# Side-chain replacements in a minibinder for a Fusobacterium protein

The target was a metallopeptidase domain-containing protein from Fusobacterium.

Target sequence, possibly a single domain: MKDNINEIIKNIIEFMWKEYGVIIIFSNEKLIEKTQLAFYKSMIIEKREKLDIIKVNLNNINSYKKDLGINETKLFVLLHEIAHFLLLKAKYKQQEIYADLIAYFIIQELIFKENFINIISNILELIDFENFSKIDESISKDLKDISKLFIYKYRKFLKINK

Starting minibinder: SIGDLIDKFHDLIVLFVILLNSGSDKSLKDILESAEKEFEKVKKALEEYGKKNPKLKKNVEKLIKIMERRLKYVQKKFEEKVKKSQ

Modelled complex:
Amino acid sequence: MKDNINEIIKNIIEFMWKEYGVIIIFSNEKLIEKTQLAFYKSMIIEKREKLDIIKVNLNNINSYKKDLGINETKLFVLLHEIAHFLLLKAKYKQQEIYADLIAYFIIQELIFKENFINIISNILELIDFENFSKIDESISKDLKDISKLFIYKYRKFLKINK
Amino acid sequence: SIGDLIDKFHDLIVLFVILLNSGSDKSLKDILESAEKEFEKVKKALEEYGKKNPKLKKNVEKLIKIMERRLKYVQKKFEEKVKKSQ
């Protein structure tokens, strides 16, 4: 069970680098905000090189809702930040609830289809389903399409490289 | 599979929530009735799974309670919406 989530995270890290050039870093360093679990940032390094980084704070995750499982929280937080990157690539408006819905659609494909009951219950507690009422039906269809493209490319990557 | 049933139930919950403010009472009622039907299917499947896997019985019970709580939430929101439209 635990090894399965860690393997999914490893595969996502490799995929994000190969497909999009996005670097994912898990770090114990303190972020500026004590409660910040992760962030996505695009930055310029060495003047000409643009670098897309997702950083996940292990210390804040370890203290966040301890009963919900550390690996489940890592996966959800990572997918939420990936969703912000996907919204940017699609030139779509950035909103936290949009990122959450994209993460939910991806989790359905990666986790719910695999029948991991203990993992499913923990992940469902991380998702604020009531907040989705702020999303229009037309927007939810667009977010699902963004998620489907990610899932399609990810599964193709797995078939070729694993 | 149980995962597919859980998935279908939560898709109906999410659809209801997204349409809560813009959907017709009829379409919301249809979605709600489908979610109630799907909940009974997934609950039965989860209970059977818990019998075959006693070590996971508490996890199964927790999941059923989470799903039941979500169904009750959308039922309440539908009742409130119908009441407002009278």
């Amino acid at each position: 069970m635990k090894d399965n989530i860690n393997e999914i995270i490893k595969n996502i890290i490799e995929f994000m680098w190969k497909e999009y050039g996005v670097i994912i870093i898990f770090s114990n360093e303190k972020l500026i905000e004590k409660t910040q679990l992760a962030f996505y940032k695009s930055m310029i390094i060495e003047k000409r090189e643009k670098l897309d980084i997702i950083k996940v704070n292990l210390n804040n995750i370890n203290s966040y809702k301890k009963d919900l499982g550390i690996n489940e929280t890592k996966l959800f937080v990572l997918l939420h930040e990936i969703a912000h990157f996907l919204l940017l690539k699609a030139k779509y408006k950035q909103q936290e609830i949009y990122a959450d819905l994209i993460a939910y659609f991806i989790i359905q494909e990666l986790i719910f289809k695999e029948n991991f009951i203990n993992i499913i219950s923990n992940i469902l507690e991380l998702i604020d389903f009531e907040n989705f009422s702020k999303i229009d039906e037309s927007i939810s269809k667009d977010l699902k399409d963004i998620s489907k493209l990610f899932i399609y490319k990810y599964r193709k990557f797995l078939k070729i490289n694993k | 599979s149980i995962g597919d049933l859980i998935d279908k139930f939560h898709d109906l919950i999410v659809l209801f929530v997204i349409l809560l403010n813009s959907g017709s009472d009829k379409s919301l009622k249809d979605i709600l009735e489908s979610a109630e039907k799907e909940f009974e299917k997934v609950k039965k499947a989860l209970e059977e799974y818990g019998k075959k896997n006693p070590k996971l019985k508490k996890n199964v019970e927790k999941l059923i309670k989470i799903m039941e709580r979500r169904l009750k939430y959308v039922q309440k929101k539908f009742e409130e919406k119908v009441k407002k439209s009278q």

All structures, and every verdict on whether a change strengthened, weakened or maintained binding, were computed rather than measured.

## 1. Arg69Lys and Arg70Glu

In the binder's third helix, Arg69 formed a salt bridge with target Glu125, while Arg70 touched Phe129 and hydrogen-bonded to the Leu124 backbone (residues numbered above 100 are always the target's). With Arg69Lys and Arg70Glu, the variant ranked lower than the starting design. Both polar links disappeared, and a new bridge from binder Lys62 to Glu125 apparently could not compensate.

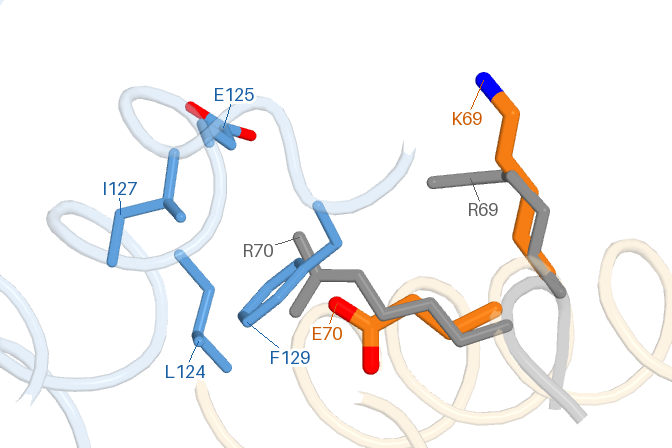
Arg69Lys and Arg70Glu near Leu124, Glu125 and Phe129, with old side chains gray, new ones orange and target residues blue. Here and below, any dashes link polar atoms that lie close in one sampled model; the description keeps to bonds found in a majority of the models.

## 2. Asp11Ile and Tyr73Gly

Asp11Ile replaced a first-helix hydrogen-bond partner of Gln108, and Tyr73Gly removed a third-helix ring resting on Glu130. The modelled interaction got weaker. Ile11 only grazed Tyr104 and Gln108, Gly73 made no lasting contact, and binder Asp7 lost its salt bridge to Lys113. Any of these losses could have contributed.

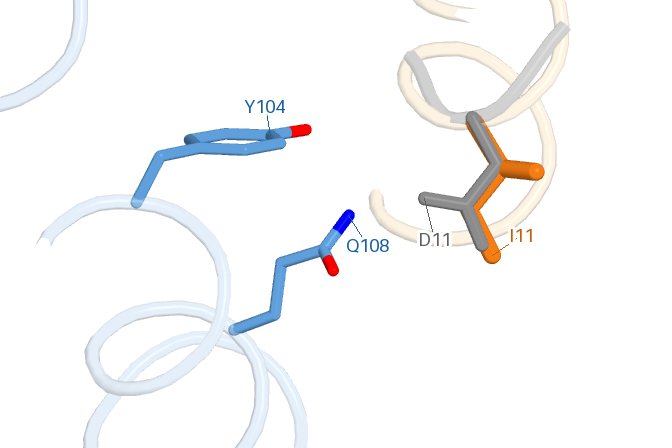
Asp11Ile beside target Tyr104 and Gln108.

## 3. Leu19Phe and Tyr49Phe

Leu19Phe enlarged a first-helix side chain touching Glu137, while Tyr49Phe took the hydroxyl from a second-helix ring against Ile117. The pair was predicted to be damaging. Both phenylalanines kept the same partners, so the contacts did not explain the decline.

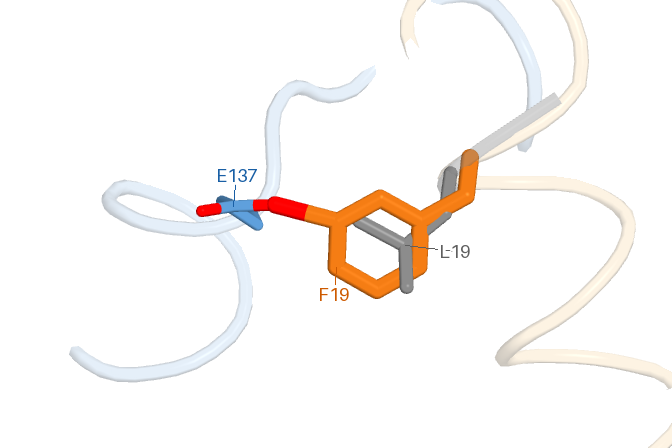
Leu19Phe next to target Glu137.

## 4. Ile2Glu and Val17Ile

In the first helix, Ile2 brushed Asn115 and Ile117, and Val17 lay against Phe132 and Ser133. The variant carrying Ile2Glu and Val17Ile was predicted to bind far worse. It could not be placed reliably on the target, leaving the new charge and the extra bulk as possible causes.

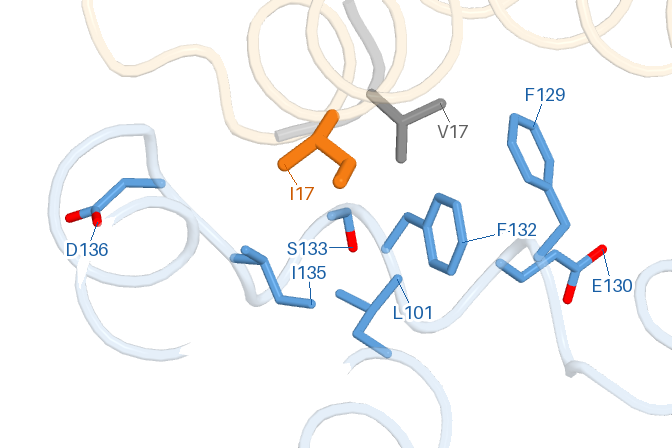
Val17Ile among target Phe129, Glu130, Phe132 and Ser133.

## 5. Ser1Asn and Leu63Ser

Ser1Asn altered the binder's tip, which skimmed Asn115, and Leu63Ser shortened a third-helix side chain seated on Ile120 and Ser121. This variant ranked far lower. No dependable arrangement emerged; loss of leucine's nonpolar surface was a plausible cause, though not an isolated one.

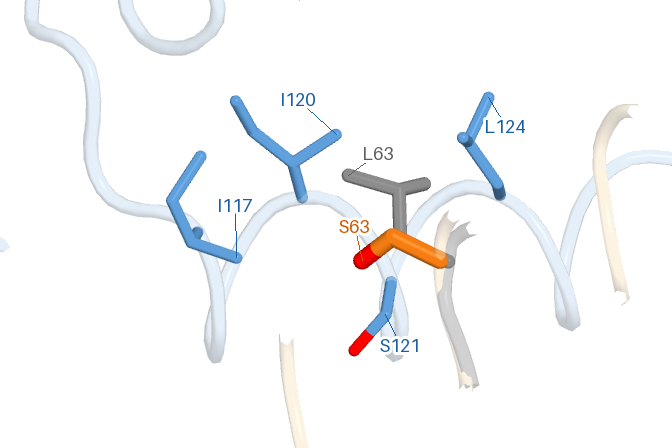
Leu63Ser, overlaid on the incumbent's pose, near target Ile117, Ile120, Ser121 and Leu124.

## 6. Leu46Phe and Leu63Arg

Leu46Phe enlarged a second-helix residue at the edge of Ile117, while Leu63Arg put a charge where leucine met Ile120 and Ser121. Predicted binding worsened. Phe46 reached Phe116, and Arg63 touched Asn118 and hydrogen-bonded to Asn122. The binder shifted, however, and lost first-helix contacts with Gln108, Phe112 and Asn115, probably outweighing those gains.

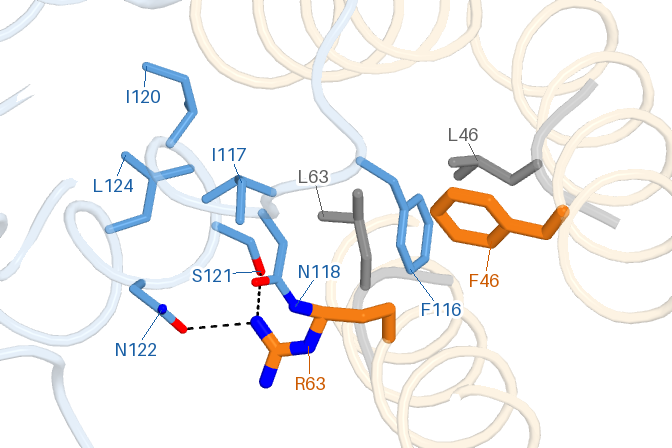
Leu46Phe and Leu63Arg with target Phe116, Asn118, Ile120 and Asn122.

## 7. His10Phe

His10Phe exchanged the first-helix imidazole lying against Leu124 and Phe129 for a nonpolar ring. The variant was predicted to bind far better and became the incumbent. Phe10 retained both partners and added Phe112, while binder Asn59 gained a hydrogen bond to Ser121. This hydrophobic patch likely suited a ring that could be buried without stripping water from polar nitrogens.

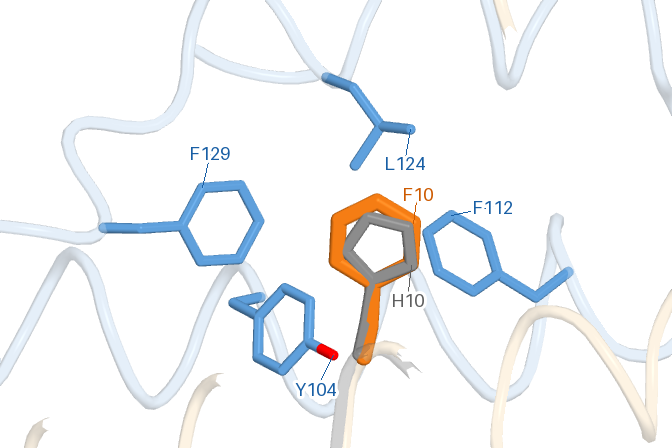
His10Phe amid target Tyr104, Phe112, Leu124 and Phe129.

## 8. Phe10Ser and Tyr49Ile

Phe10Ser removed the ring contacting Phe112, Leu124 and Phe129, and Tyr49Ile removed the one against Ile117. Together they weakened the modelled interaction. Ser10 hydrogen-bonded to Tyr104, and Ile49 scarcely reached Ile117. New polar bonds seemed a poor exchange for nonpolar packing.

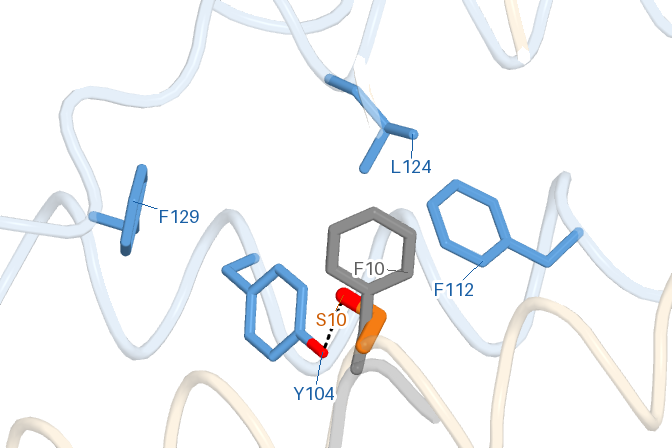
Phe10Ser with target Tyr104, Phe112, Leu124 and Phe129.

## 9. Asp11Asn

Asp11Asn neutralized a side chain hydrogen-bonded to Gln108. The replacement was predicted to be tolerated, ranking about level with the incumbent, which was retained. Asn11 preserved the bond, suggesting that hydrogen bonding mattered more here than charge.

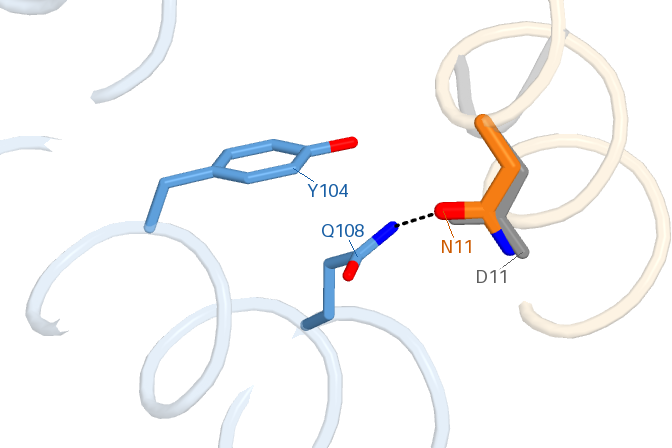
Asp11Asn alongside target Tyr104 and Gln108.

## 10. Asp7Ala and Lys77Arg

Asp7Ala trimmed a first-helix residue hydrogen-bonded to Gln108, while Lys77Arg changed a third-helix position with no regular target partner. The variant ranked higher, and both replacements were carried forward. Ala7 nestled against Phe112 and held Gln108 through a backbone hydrogen bond. Binder Phe10 traded Phe112 for Tyr104, to which Asp11 now also bonded. Arg77 remained unengaged, making alanine the likelier contributor, although neither was tested alone.

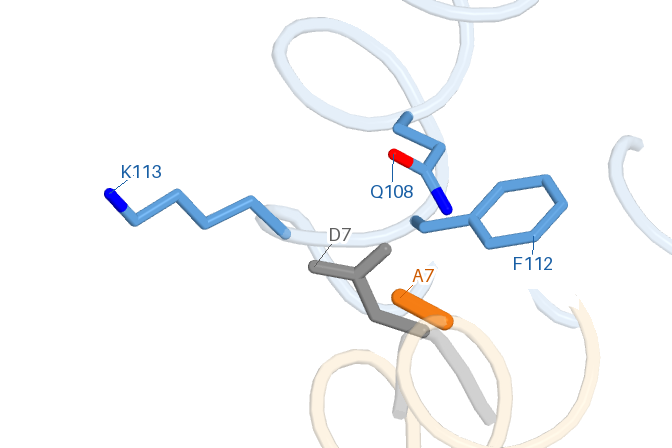
Asp7Ala near target Gln108, Phe112 and Lys113.

## 11. Leu63Trp

Leu63Trp placed a bulky indole where leucine contacted Ile120 and Ser121. The modelled interaction became much weaker. Trp63 met Ile117 and Asn118 and hydrogen-bonded to Ser121, but left Ile120, while binder Ser1 and Ile2 lost their hold on Asn115. The ring was probably too large to fit without disturbing other contacts.

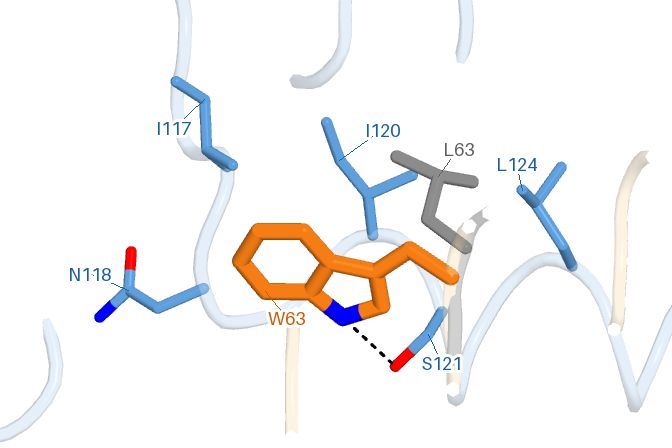
Leu63Trp among target Ile117, Asn118, Ile120 and Ser121.

## 12. Phe10Val and Tyr73Asp

Phe10 rested against Tyr104, Leu124 and Phe129, and Tyr73 against Glu130. Combining Phe10Val with Tyr73Asp was predicted to be damaging. Val10 kept those partners and added Phe112, whereas Asp73 lost steady contact. Valine may have filled the patch less fully, or Glu130 may have repelled the aspartate.

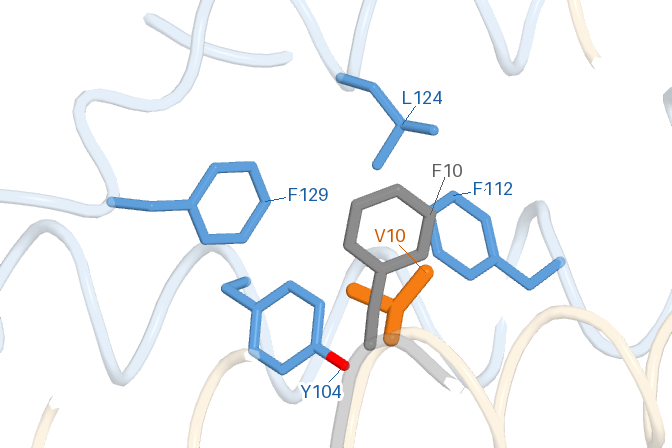
Phe10Val facing target Tyr104, Phe112, Leu124 and Phe129.

## 13. Ala7Phe

Ala7Phe added a ring to the small residue that touched Phe112 and shared a backbone hydrogen bond with Gln108. The variant ranked far below the incumbent. Phe7 merely leaned on Gln108, and binder contacts elsewhere with Asn115 and Ile120 were lost. Its bulk likely kept the first helix from seating closely.

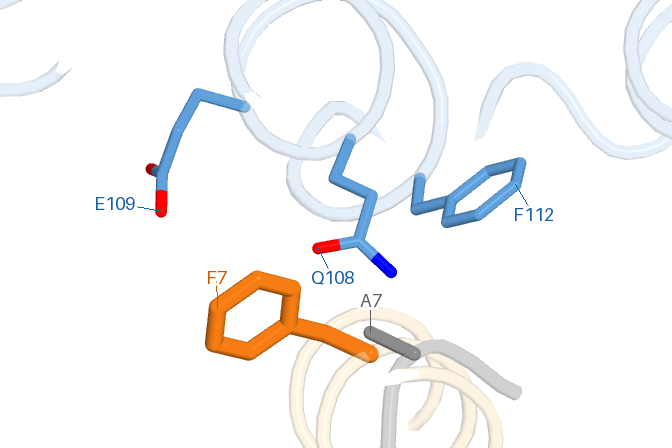
Ala7Phe beside target Gln108, Glu109 and Phe112.

## 14. Ile66Met and Tyr73Arg

In the third helix, Ile66Met changed a residue touching Leu124 and Glu125, and Tyr73Arg replaced the ring on Glu130. The result was predicted to bind worse. Met66 added Ser121, and binder Arg73 and Arg77 formed salt bridges with Glu130, but Asn59 lost its hydrogen bond to Ser121. Perhaps the gains did not repay the cost of ordering more flexible side chains.

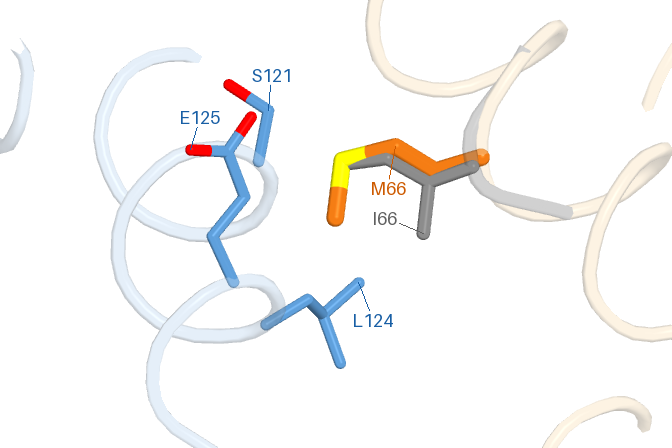
Ile66Met with target Ser121, Leu124 and Glu125.

## 15. Ile2Val and Leu63Ile

Ile2Val shortened a residue against Asn115, while Leu63Ile moved the branch point of the side chain on Ile120 and Ser121. Predicted to be advantageous, the pair entered the incumbent. Val2 made only glancing contacts, but Ile63 kept its partners and added Leu124, and binder Lys62 bonded to the Ser121 backbone. A closer fit at position 63 was plausible, though valine's contribution could not be separated.

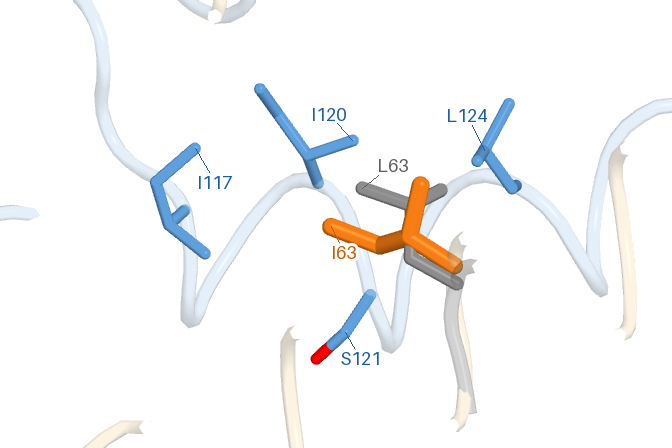
Leu63Ile amid target Ile117, Ile120, Ser121 and Leu124.

## 16. Gly3Val

Gly3Val introduced a side chain early in the first helix, where glycine made a backbone hydrogen bond with Asn115. Modelled binding weakened sharply. Val3 touched Phe112 and Ile120, but binder Ile6 lost those same partners, Phe10 lost Tyr104, and the Asn115 bond vanished. Glycine probably allowed a close approach that valine obstructed.

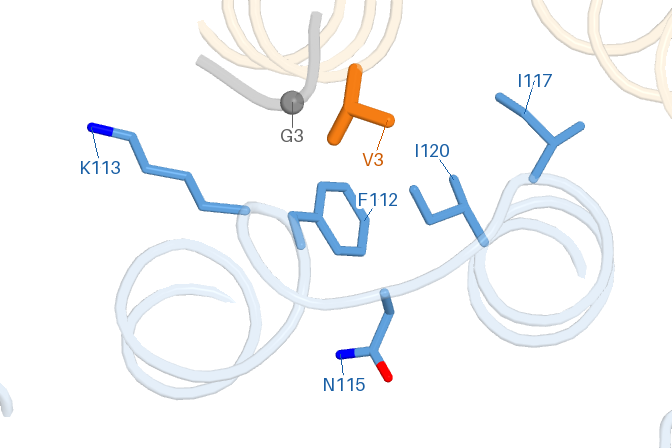
Gly3Val near target Phe112, Asn115 and Ile120.

## 17. Ile66Thr

Ile66Thr put a smaller, more polar residue where isoleucine met Leu124 and Glu125. The ranking was essentially unchanged, and the incumbent kept isoleucine. Thr66 still touched Leu124, suggesting that packing against Glu125 was dispensable here.

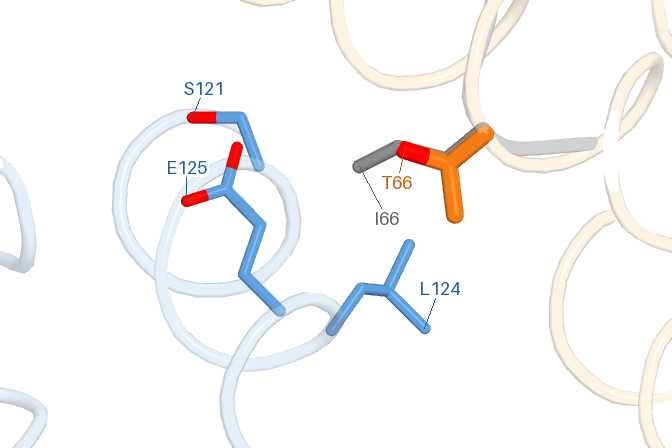
Ile66Thr beside target Ser121, Leu124 and Glu125.

## What the predictions favor

The best design was variant 15, which carried Ile2Val, Asp7Ala, His10Phe, Leu63Ile and Lys77Arg. It ranked far above the start and had a confidently predicted interface.

Final sequence: SVGDLIAKFFDLIVLFVILLNSGSDKSLKDILESAEKEFEKVKKALEEYGKKNPKLKKNVEKIIKIMERRLKYVQKRFEEKVKKSQ

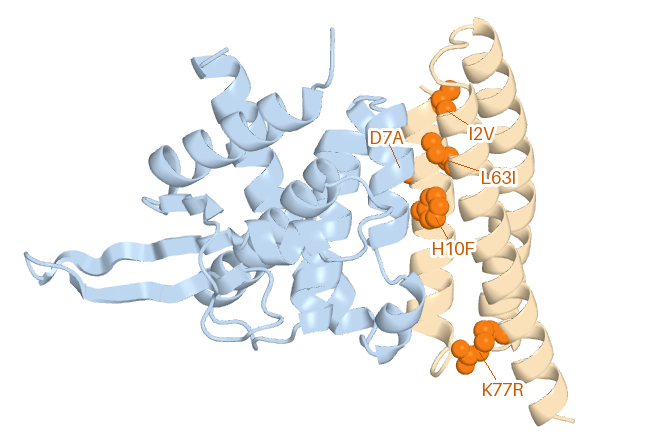
The final complex, with the target pale blue, the binder pale orange and side chains differing from the start as orange spheres.

The binder's first and third helices carried most of the modelled interface. In the first, the predictions favored phenylalanine at position 10, against target Tyr104, Leu124 and Phe129, with nonpolar Ile6 and Val14 on either side. They also favored very small residues at positions 3 and 7, and a hydrogen-bonding aspartate or asparagine at 11.

In the third helix, they favored a medium-sized aliphatic residue at 63, with isoleucine in the best design, while 66 accepted isoleucine or threonine. Arg69, Arg70 and Tyr73, facing target Glu125, Phe129 and Glu130, appeared worth keeping, as did Val17, Leu19 and Tyr49 elsewhere, although all were changed only in pairs.

The clearest thing to avoid was added bulk at positions 3, 7 and 63. Paired replacements also argued against shrinking residue 10 or making residue 63 polar. New contacts alone did not ensure stronger predicted binding, particularly when they displaced existing ones.